Researcher: The target is a DUF3223 domain-containing protein from Stenotrophomonas, possibly just one domain of it, and the binder is a 63-residue minibinder.

Target sequence: MIVIRFERIREDEDLGWLVDEYFDYIHDVADRMPPELRDFAVRSEHYQLQGKYSLHDSRMRSFAIRKEPTEGEGVSNATSVDVIFLDQLFEHEFSLHYGGVSSFVVTEGDLPTRRATDVLMHEISVLSKCNFRHVVRFDGGGGYAVEFSSFNRKLDLTVGN

Starting design: MSFFSDAFELADEYEEELKESGENKEVFEFTEEANGEKFVYIVIFELDEKGTFTIHFEFDFLN

In silico complex, binder last:
């Protein structure tokens, strides 16, 4: 059973998010990541307090799970997940694409509020040679955990719907 | 109770129903209220011509 919890990032009442152990780990395992995941995981700007590239204090605007038919042998990316985050000022969308998804779990936590998808922090792990995990925690106790083999990210201006 | 979990239970049923009916999409809008706050989300179940099934959640934060 996948649990939506961090292994290395910790929250301290006085110091905020303690990320040193996590970044030590990430730098130790970076060579085992595909380039797009590595470039995302090692950059502090995706974790920092403010900024259009950071998931911290963004909100998950949407996610989509795509399950392709698996009739052909050798097809390795039958399931994908796309997640779109909206920054604090609603000016930019930061999109993550997870391919080759073997697991996706999501929960809203204790209460249905508009903060239910407000991102507190996130953590990446290397599980095996071709399997990685991204855990994203929301305010209010929810979050998601995804296990995947390929990764891309994209920043766009917010489009009107 | 988790509304994501409830929606995923519906997704399993609608994947089979779309395959059987030949329709390609179902759209649902849900509103939850708690503590004076309103939370709105849209769930889209979609089956295309190639057999790709998509579950799409959208959340409204502009209220």

How does the design sit?

Modeller: Its third strand pairs with the target's strand through backbone hydrogen bonds to Arg61, Phe63, Ile65 and Lys67. Its helix lays Phe4 and Phe8 against target Phe63 and Val106, while its other strands reach the target loop at Pro112 to Arg114. All structures and binding effects here are computed, not measured.

Researcher: Binder Phe3 touches target Glu108, Ile55 pairs with target Ile65, and Phe59 lies against target Met60 to Phe63 and Thr117. Could Phe3Val + Ile55Leu + Phe59Ile boost binding?

Modeller: No, predicted binding stays level, so the starting design remains the parent sequence, the best so far. Ile59 keeps the backbone bond to target Arg61 and the Thr117 contact, suggesting the ring is dispensable.

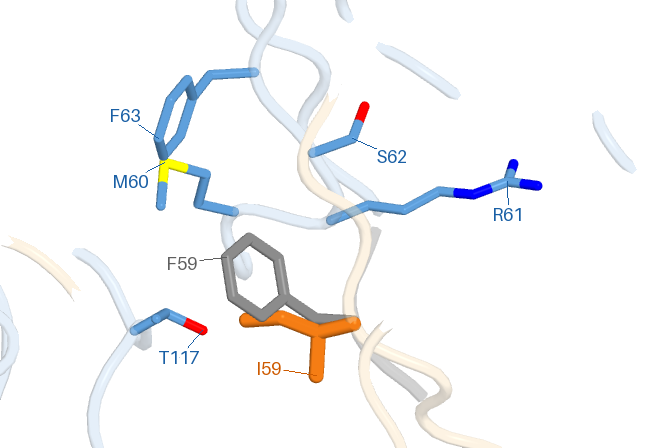
Phe59Ile beside target Met60 to Phe63 and Thr117, with the old side chain gray, the new one orange and target residues blue. Only one of the repeated predictions is pictured each time, with dashes for its possible hydrogen bonds; only those that persist from model to model count as bonds in the text.

Researcher: Binder Thr52 rests on target Arg66 and Glu68, and Phe59 on the target's strand. Tell me plainly whether Thr52Leu + Phe59Tyr helps or harms.

Modeller: It harms predicted binding. Leu52 keeps the same neighbours. Tyr59 hydrogen-bonds to target Glu108 while binder Ser2 and Phe3 lose their bonds to it, so the new hydroxyl may be competing with them.

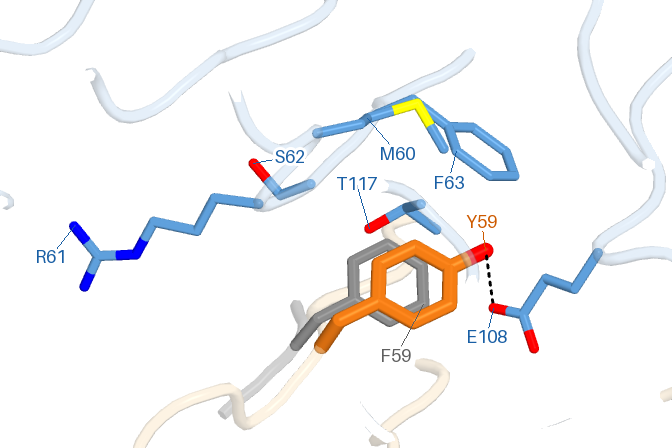
Phe59Tyr with target Met60, Phe63, Glu108 and Thr117.

Researcher: Binder Glu15 forms a salt bridge with target Lys67, Lys50 grazes target Pro69, and Leu62 meets target Phe90. Assume Glu15Val + Lys50Ile + Leu62Arg. Does binding drop?

Modeller: Yes, it is predicted to drop. Val15 cannot form the salt bridge, Arg62 leaves Phe90, and Ile50 stays peripheral. Either loss could be responsible.

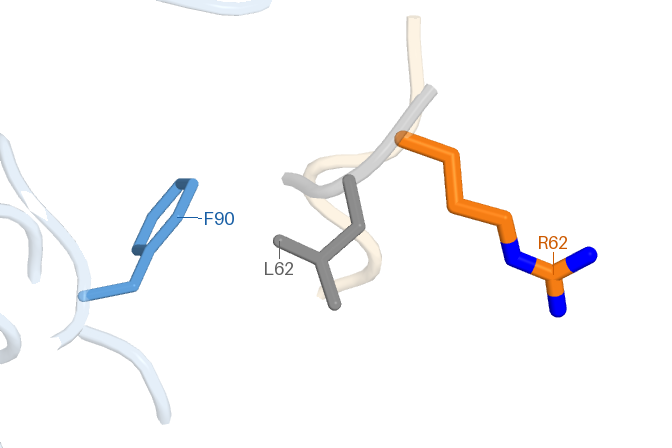
Leu62Arg with target Phe90.

Researcher: Binder Lys38 has no stable contact, Phe53 pairs with target Lys67, and Thr54 brushes target Ala64 to Arg66. Is Lys38Leu + Phe53Trp + Thr54Lys a better binder than the parent sequence?

Modeller: No, it is predicted to be far poorer, and cannot be placed reliably on the target. A bulky tryptophan or a positive charge near target Arg66 might disturb the pairing, but that is conjecture.

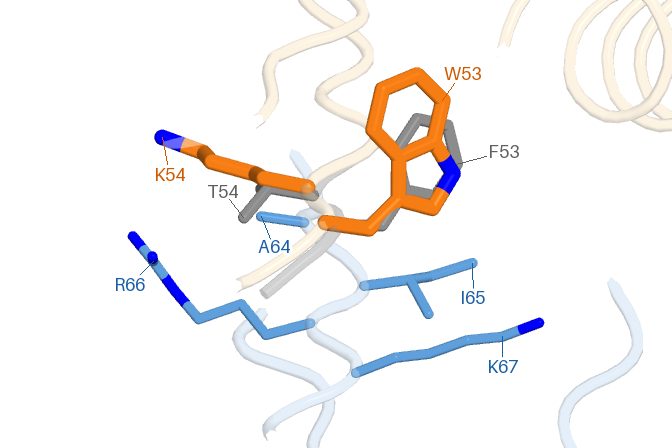
Phe53Trp + Thr54Lys with target Ala64 to Lys67.

Researcher: Binder Phe8 sits on target Phe63, Ile65 and Val106, with Ile55 and Phe59 in the paired strand. Assess whether Phe8Ile + Ile55Leu + Phe59Ile damages binding.

Modeller: It doesn't; predicted binding improves, and this mutant becomes the parent sequence. Ile8 contacts target Phe63, Ile65 and Phe104, Leu55 packs against Ile65, and binder Phe4 extends to target Met60 and Thr117. The same strand substitutions were neutral alongside Phe3Val, so the smaller Ile8 may help the helix settle, though perhaps only in this combination.

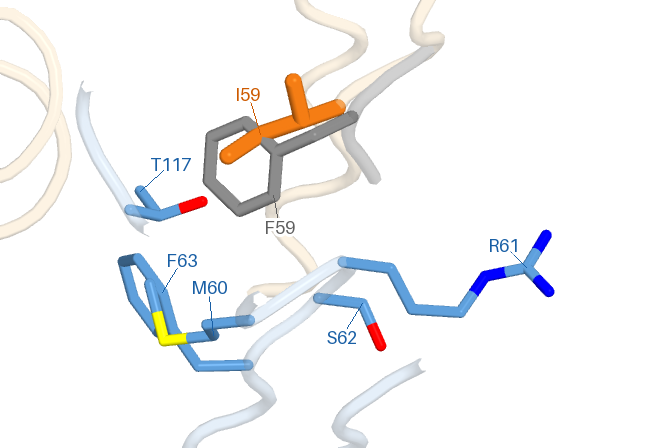
Phe59Ile with target Met60 to Phe63 and Thr117.

Researcher: Binder Ser2 hydrogen-bonds to target Thr107 and Glu108, and Glu37 to the backbone of target Arg114. Could Ser2Gly + Glu37Asp strengthen binding?

Modeller: No, it likely stays level in the predictions. Gly2 gives up those bonds while Asp37 forms a salt bridge with Arg114. The changes may offset each other, or both may matter little.

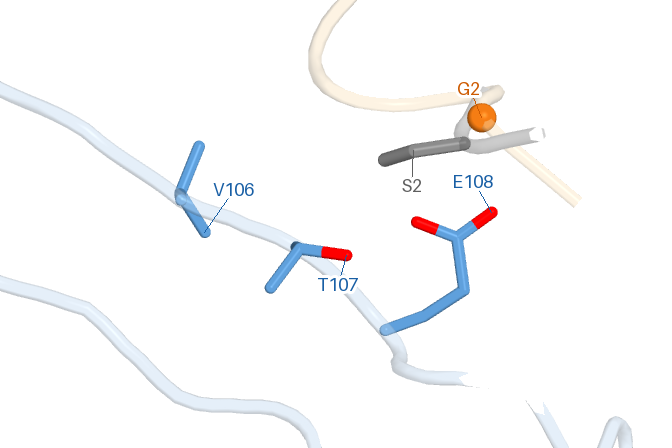
Ser2Gly with target Val106, Thr107 and Glu108.

Researcher: Binder Ser5 bonds to the backbone of target Val106, Leu55 lies on target Ile65, and Ile59 on target Thr117. Does Ser5Thr + Leu55Phe + Ile59Met help or harm?

Modeller: It is expected to harm binding. Met59 keeps its contacts and Phe55 adds target Phe63, but Thr5 loses its bond and binder Ser2 and Phe3 lose theirs to target Glu108. Binder Ala7 now pairs with target Phe104, so the larger ring may be displacing the helix.

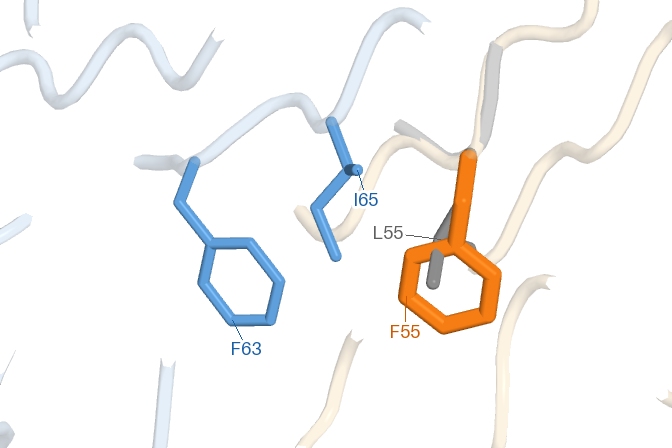
Leu55Phe with target Phe63 and Ile65.

Researcher: Binder Phe4 covers a patch including target Met60, Phe63 and Val106, Lys50 skims target Pro69, and Phe57 rests on Phe63. With Phe4His + Lys50Tyr + Phe57His, does binding fall?

Modeller: Yes, a fall is predicted. Tyr50 and His57 keep similar contacts, but His4 only brushes target Val105 and Thr107. Histidine is probably too polar for the oily patch it leaves.

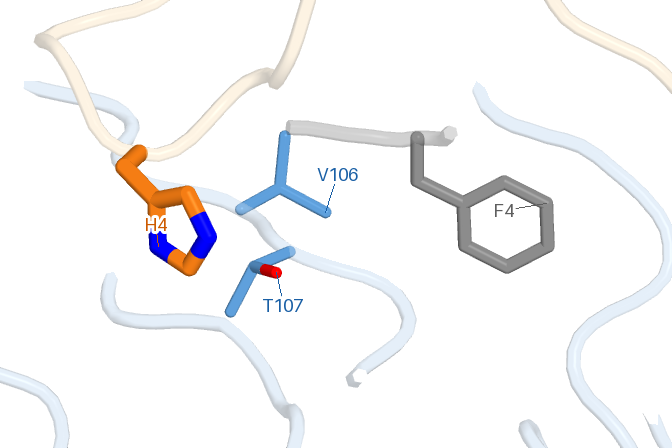
Phe4His near target Val106 and Thr107, with the old binder laid onto the new pose.

Researcher: Binder Phe4 and Phe57 both touch target Phe63, and Phe53 pairs with target Lys67. Does Phe4Tyr + Phe53Leu + Phe57Val beat the parent sequence?

Modeller: No, its computed binding is much poorer. The strand pairing survives, but Tyr4 keeps only a backbone bond, to target Val106, and binder Ile8 leaves target Phe63 and Ile65. The patch may not accept a hydroxyl, though Leu53 could also contribute.

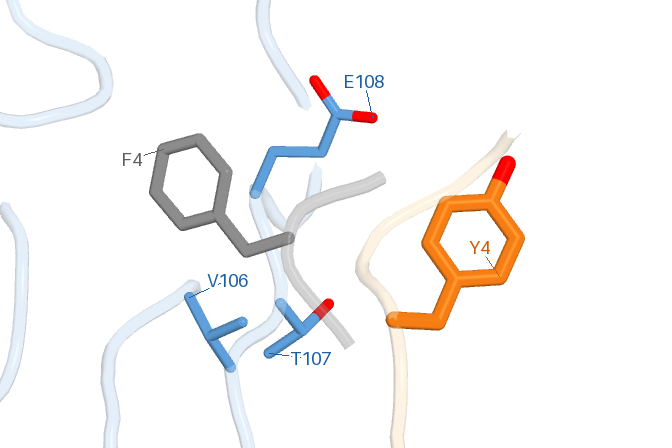
Phe4Tyr near target Val106 to Glu108, with the old binder laid onto the new pose.

Researcher: Binder Phe39 lies along target Pro112 to Arg114, and Phe57 against target Phe63. Assess whether Phe39Arg + Phe57Val damages binding.

Modeller: It doesn't; binding is predicted to improve, making this the parent sequence. Arg39 hydrogen-bonds to target Thr113 and the Leu111 backbone, plausibly suiting a loop with available oxygens. Val57 keeps its backbone bond and packing with Phe63. Their separate effects are unknown.

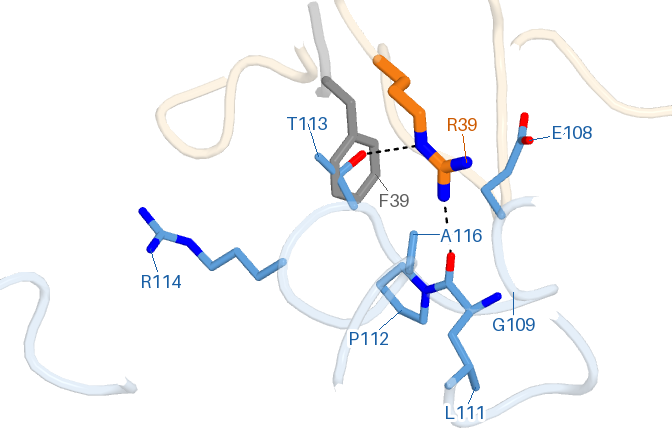
Phe39Arg with target Glu108 and Leu111 to Arg114.

Researcher: Binder Arg39 holds that loop, His56 grazes target Ser62 to Ala64, and Phe61 touches target Arg59, Met60 and Arg114, among others. Could Arg39Val + His56Leu + Phe61Tyr boost binding?

Modeller: No, modelled binding is about the same. Val39 loses the loop bonds, but Leu56 meets Ala64 and Tyr61 bonds to target Thr117 and the Met60 backbone. These may compensate, or Arg39 may not be essential.

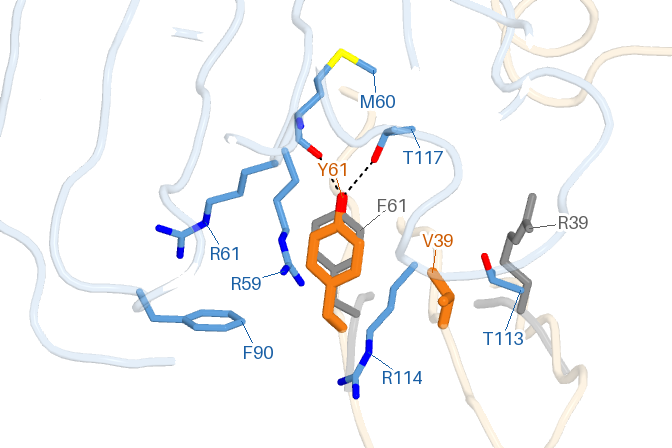
Phe61Tyr + Arg39Val with target Arg59, Met60, Thr113, Arg114 and Thr117.

Researcher: Binder Ser2 and Tyr41 both hydrogen-bond to target Glu108, and Lys50 sits loosely by target Pro69. Plainly, does Ser2Gly + Tyr41Phe + Lys50Arg help or harm?

Modeller: It harms, according to the predictions. Both bonds disappear, and Arg50 stays peripheral. Since Gly2 was tolerated earlier, the likelier cause is losing the tyrosine hydroxyl, or both donors at once.

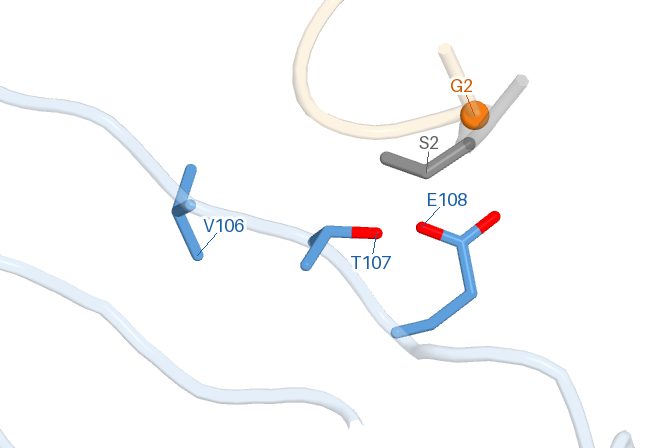
Ser2Gly with target Val106, Thr107 and Glu108.

Researcher: Binder Phe3 makes a backbone bond to target Glu108, Phe4 fills the hydrophobic patch, and Glu37 bonds to target Thr113. Suppose Phe3Val + Phe4Met + Glu37Val. Does binding drop?

Modeller: No, it is predicted to rise, and this mutant is carried forward as the parent sequence. Val3 makes little contact, Met4 covers target Met60, Phe63, Val106 and Glu108, and Val37 lies against target Pro112 to Arg114. Flexible, nonpolar methionine may fit the patch well, and valine may suit the proline, but neither is isolated.

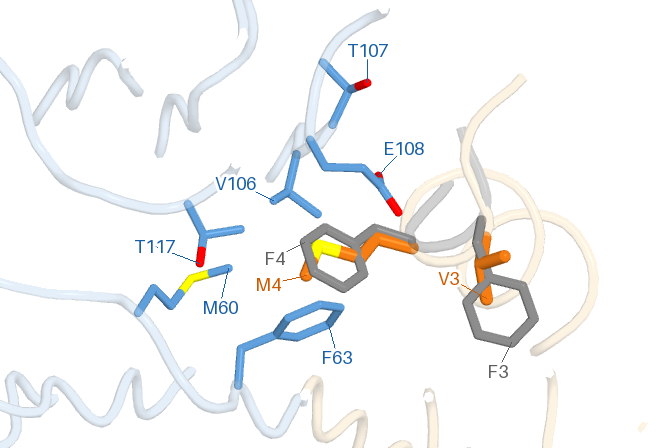
Phe4Met + Phe3Val with target Met60, Phe63, Val106 and Glu108.

Researcher: Binder Thr54 and His56 only skim the target's strand around Ala64. Is Thr54Glu + His56Leu the better binder?

Modeller: No, it and the parent sequence are predicted to be on par. Both new side chains touch Ala64, and Glu54 forms a salt bridge with target Arg66. This face may be too exposed for those contacts to add much.

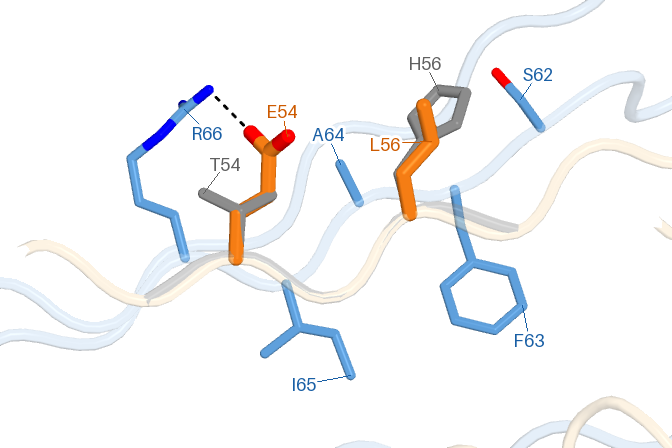
Thr54Glu + His56Leu with target Ser62 to Arg66.

Researcher: Binder Leu55 sits against target Ile65, while Leu62 now has no lasting contact. Assess whether Leu55Phe + Leu62His damages binding.

Modeller: It does; predicted binding suffers badly. His62 finds no partner. Phe55 stays on Ile65, but binder Met4 leaves target Met60 and Phe63, and binder Ala7 again pairs with target Phe104. That repeated shift suggests the ring crowds the helix.

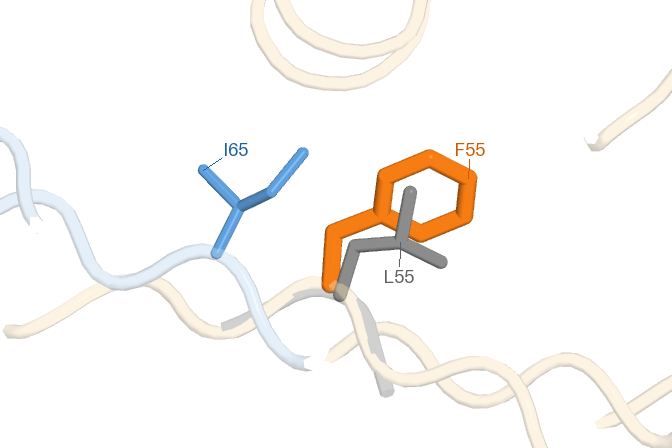
Leu55Phe with target Ile65.

Researcher: Binder Met4 occupies the patch, Lys50 is near target Pro69, and Thr52 hydrogen-bonds to target Glu68. Could Met4Phe + Lys50Thr + Thr52Asp boost binding?

Modeller: No, the prediction is a large reduction. Thr50 changes little, while Asp52 gains a salt bridge with target Arg66 but brings negative charge beside Glu68. Phe4 keeps target Phe63 but misses Met60, and binder Ile8 leaves Phe63. Phenylalanine served in earlier parents, so the cause may be its new surroundings or the charge repulsion.

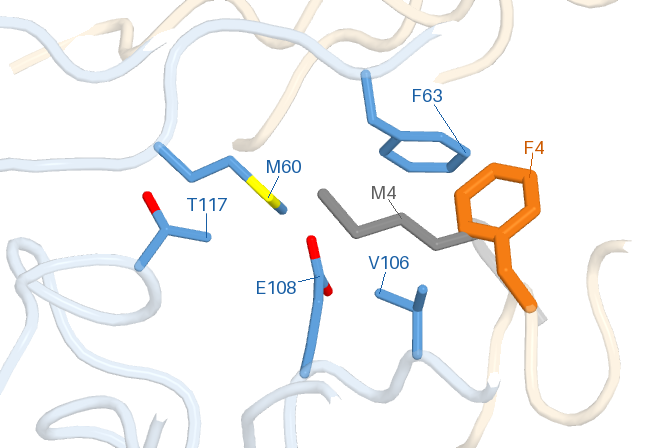
Met4Phe with target Met60, Phe63, Val106 and Glu108.

Researcher: Binder Ser2 and Tyr41 bond to target Glu108, and Leu55 touches target Ile65. Tell me whether Ser2Trp + Tyr41Arg + Leu55Phe helps or harms.

Modeller: It harms computed binding. Trp2 spreads over target Phe63 and Val106 to Glu108, and Arg41 forms a salt bridge with Glu108. Yet binder Met4 loses target Met60 and Ile8 loses Phe63. The new contacts seem to come at the cost of the helix's seating, as in the other Phe55 mutants.

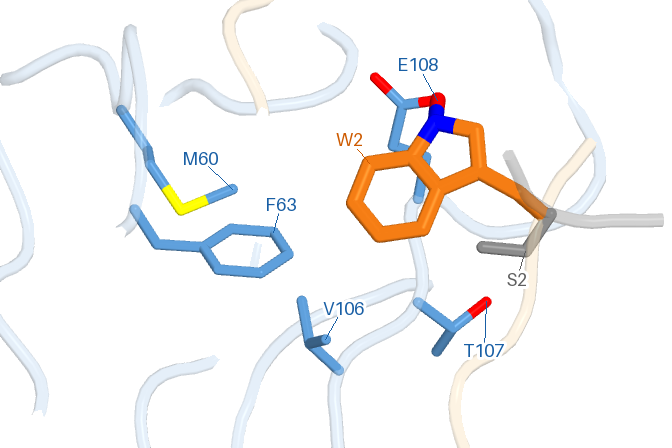
Ser2Trp with target Met60, Phe63 and Val106 to Glu108.

Researcher: Binder Glu15 and Phe53 engage target Lys67, by salt bridge and backbone bond respectively, and Leu62 has no steady partner. Assume Glu15Asp + Phe53Tyr + Leu62Tyr. Does binding drop?

Modeller: Yes, it is predicted to drop sharply. Asp15 loses the salt bridge, probably because it is too short, and binder Thr52 loses its bond to target Glu68. Tyr53 keeps its pairing and Tyr62 makes no stable contact, so the contacts say little about their roles.

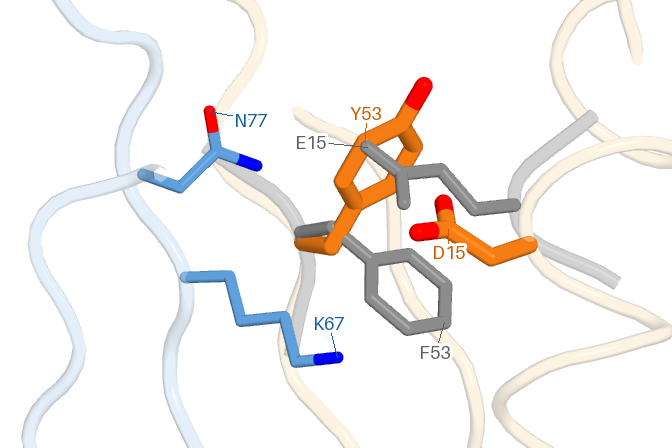
Phe53Tyr + Glu15Asp with target Lys67 and Asn77.

Researcher: Binder Ser2 touches target Thr107 and Glu108, Val37 lies on target Pro112 to Arg114, and Leu62 is unengaged. Is Ser2Asn + Val37Tyr + Leu62Tyr a better binder?

Modeller: No, it is expected to match the parent sequence. Asn2 bonds to Thr107 and Glu108, and Tyr37 covers the same loop. Tyr62 again has no partner and appears tolerated, pointing to Asp15 or Tyr53 in the previous mutant.

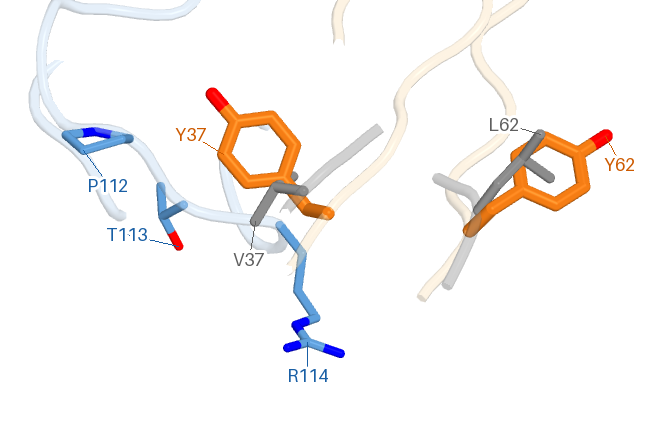
Val37Tyr + Leu62Tyr with target Pro112 to Arg114.

Researcher: Which design comes out best?

Modeller: The one carrying Phe3Val + Phe4Met + Phe8Ile + Glu37Val + Phe39Arg + Ile55Leu + Phe57Val + Phe59Ile. It is predicted to bind far better than the starting design, with a confidently modelled interface.

Final design: MSVMSDAIELADEYEEELKESGENKEVFEFTEEANGVKRVYIVIFELDEKGTFTLHVEIDFLN

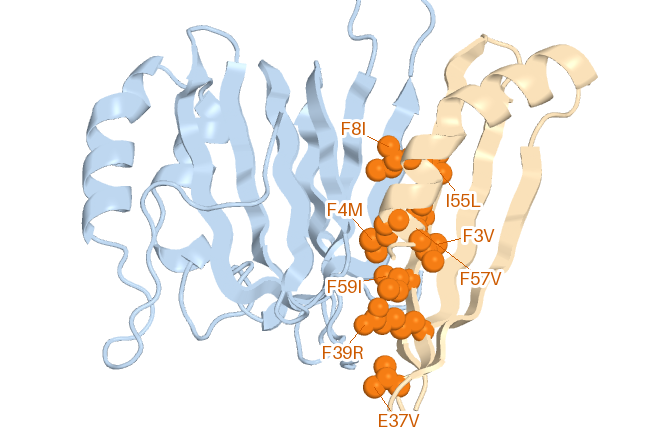
The whole final complex, with the target pale blue, the binder pale orange and side chains that differ from the start as orange spheres.

Researcher: What does this target want from a binder?

Modeller: The predictions favor a strand paired with target Arg61 to Lys67 through binder positions 53, 55, 57 and 59, with phenylalanine at 53 and aliphatic side chains at the others. Beside it, nonpolar Met4 and Ile8 cover the target's Met60, Phe63, Ile65, Phe104 and Val106. Around that core, they favor Glu15 reaching target Lys67, and hydrogen-bond donors at 2 and 41 for target Glu108. The target's Leu111 to Arg114 loop accepts valine or tyrosine at 37, with Arg39 and Phe61 alongside.

They disfavor mutants with histidine or tyrosine at 4, phenylalanine at 55, replacements for Glu15 or Phe53, or aspartate at 52 beside target Glu68, although each came with other substitutions. Above all, they disfavor gaining contacts at the expense of the helix's seat on the hydrophobic patch.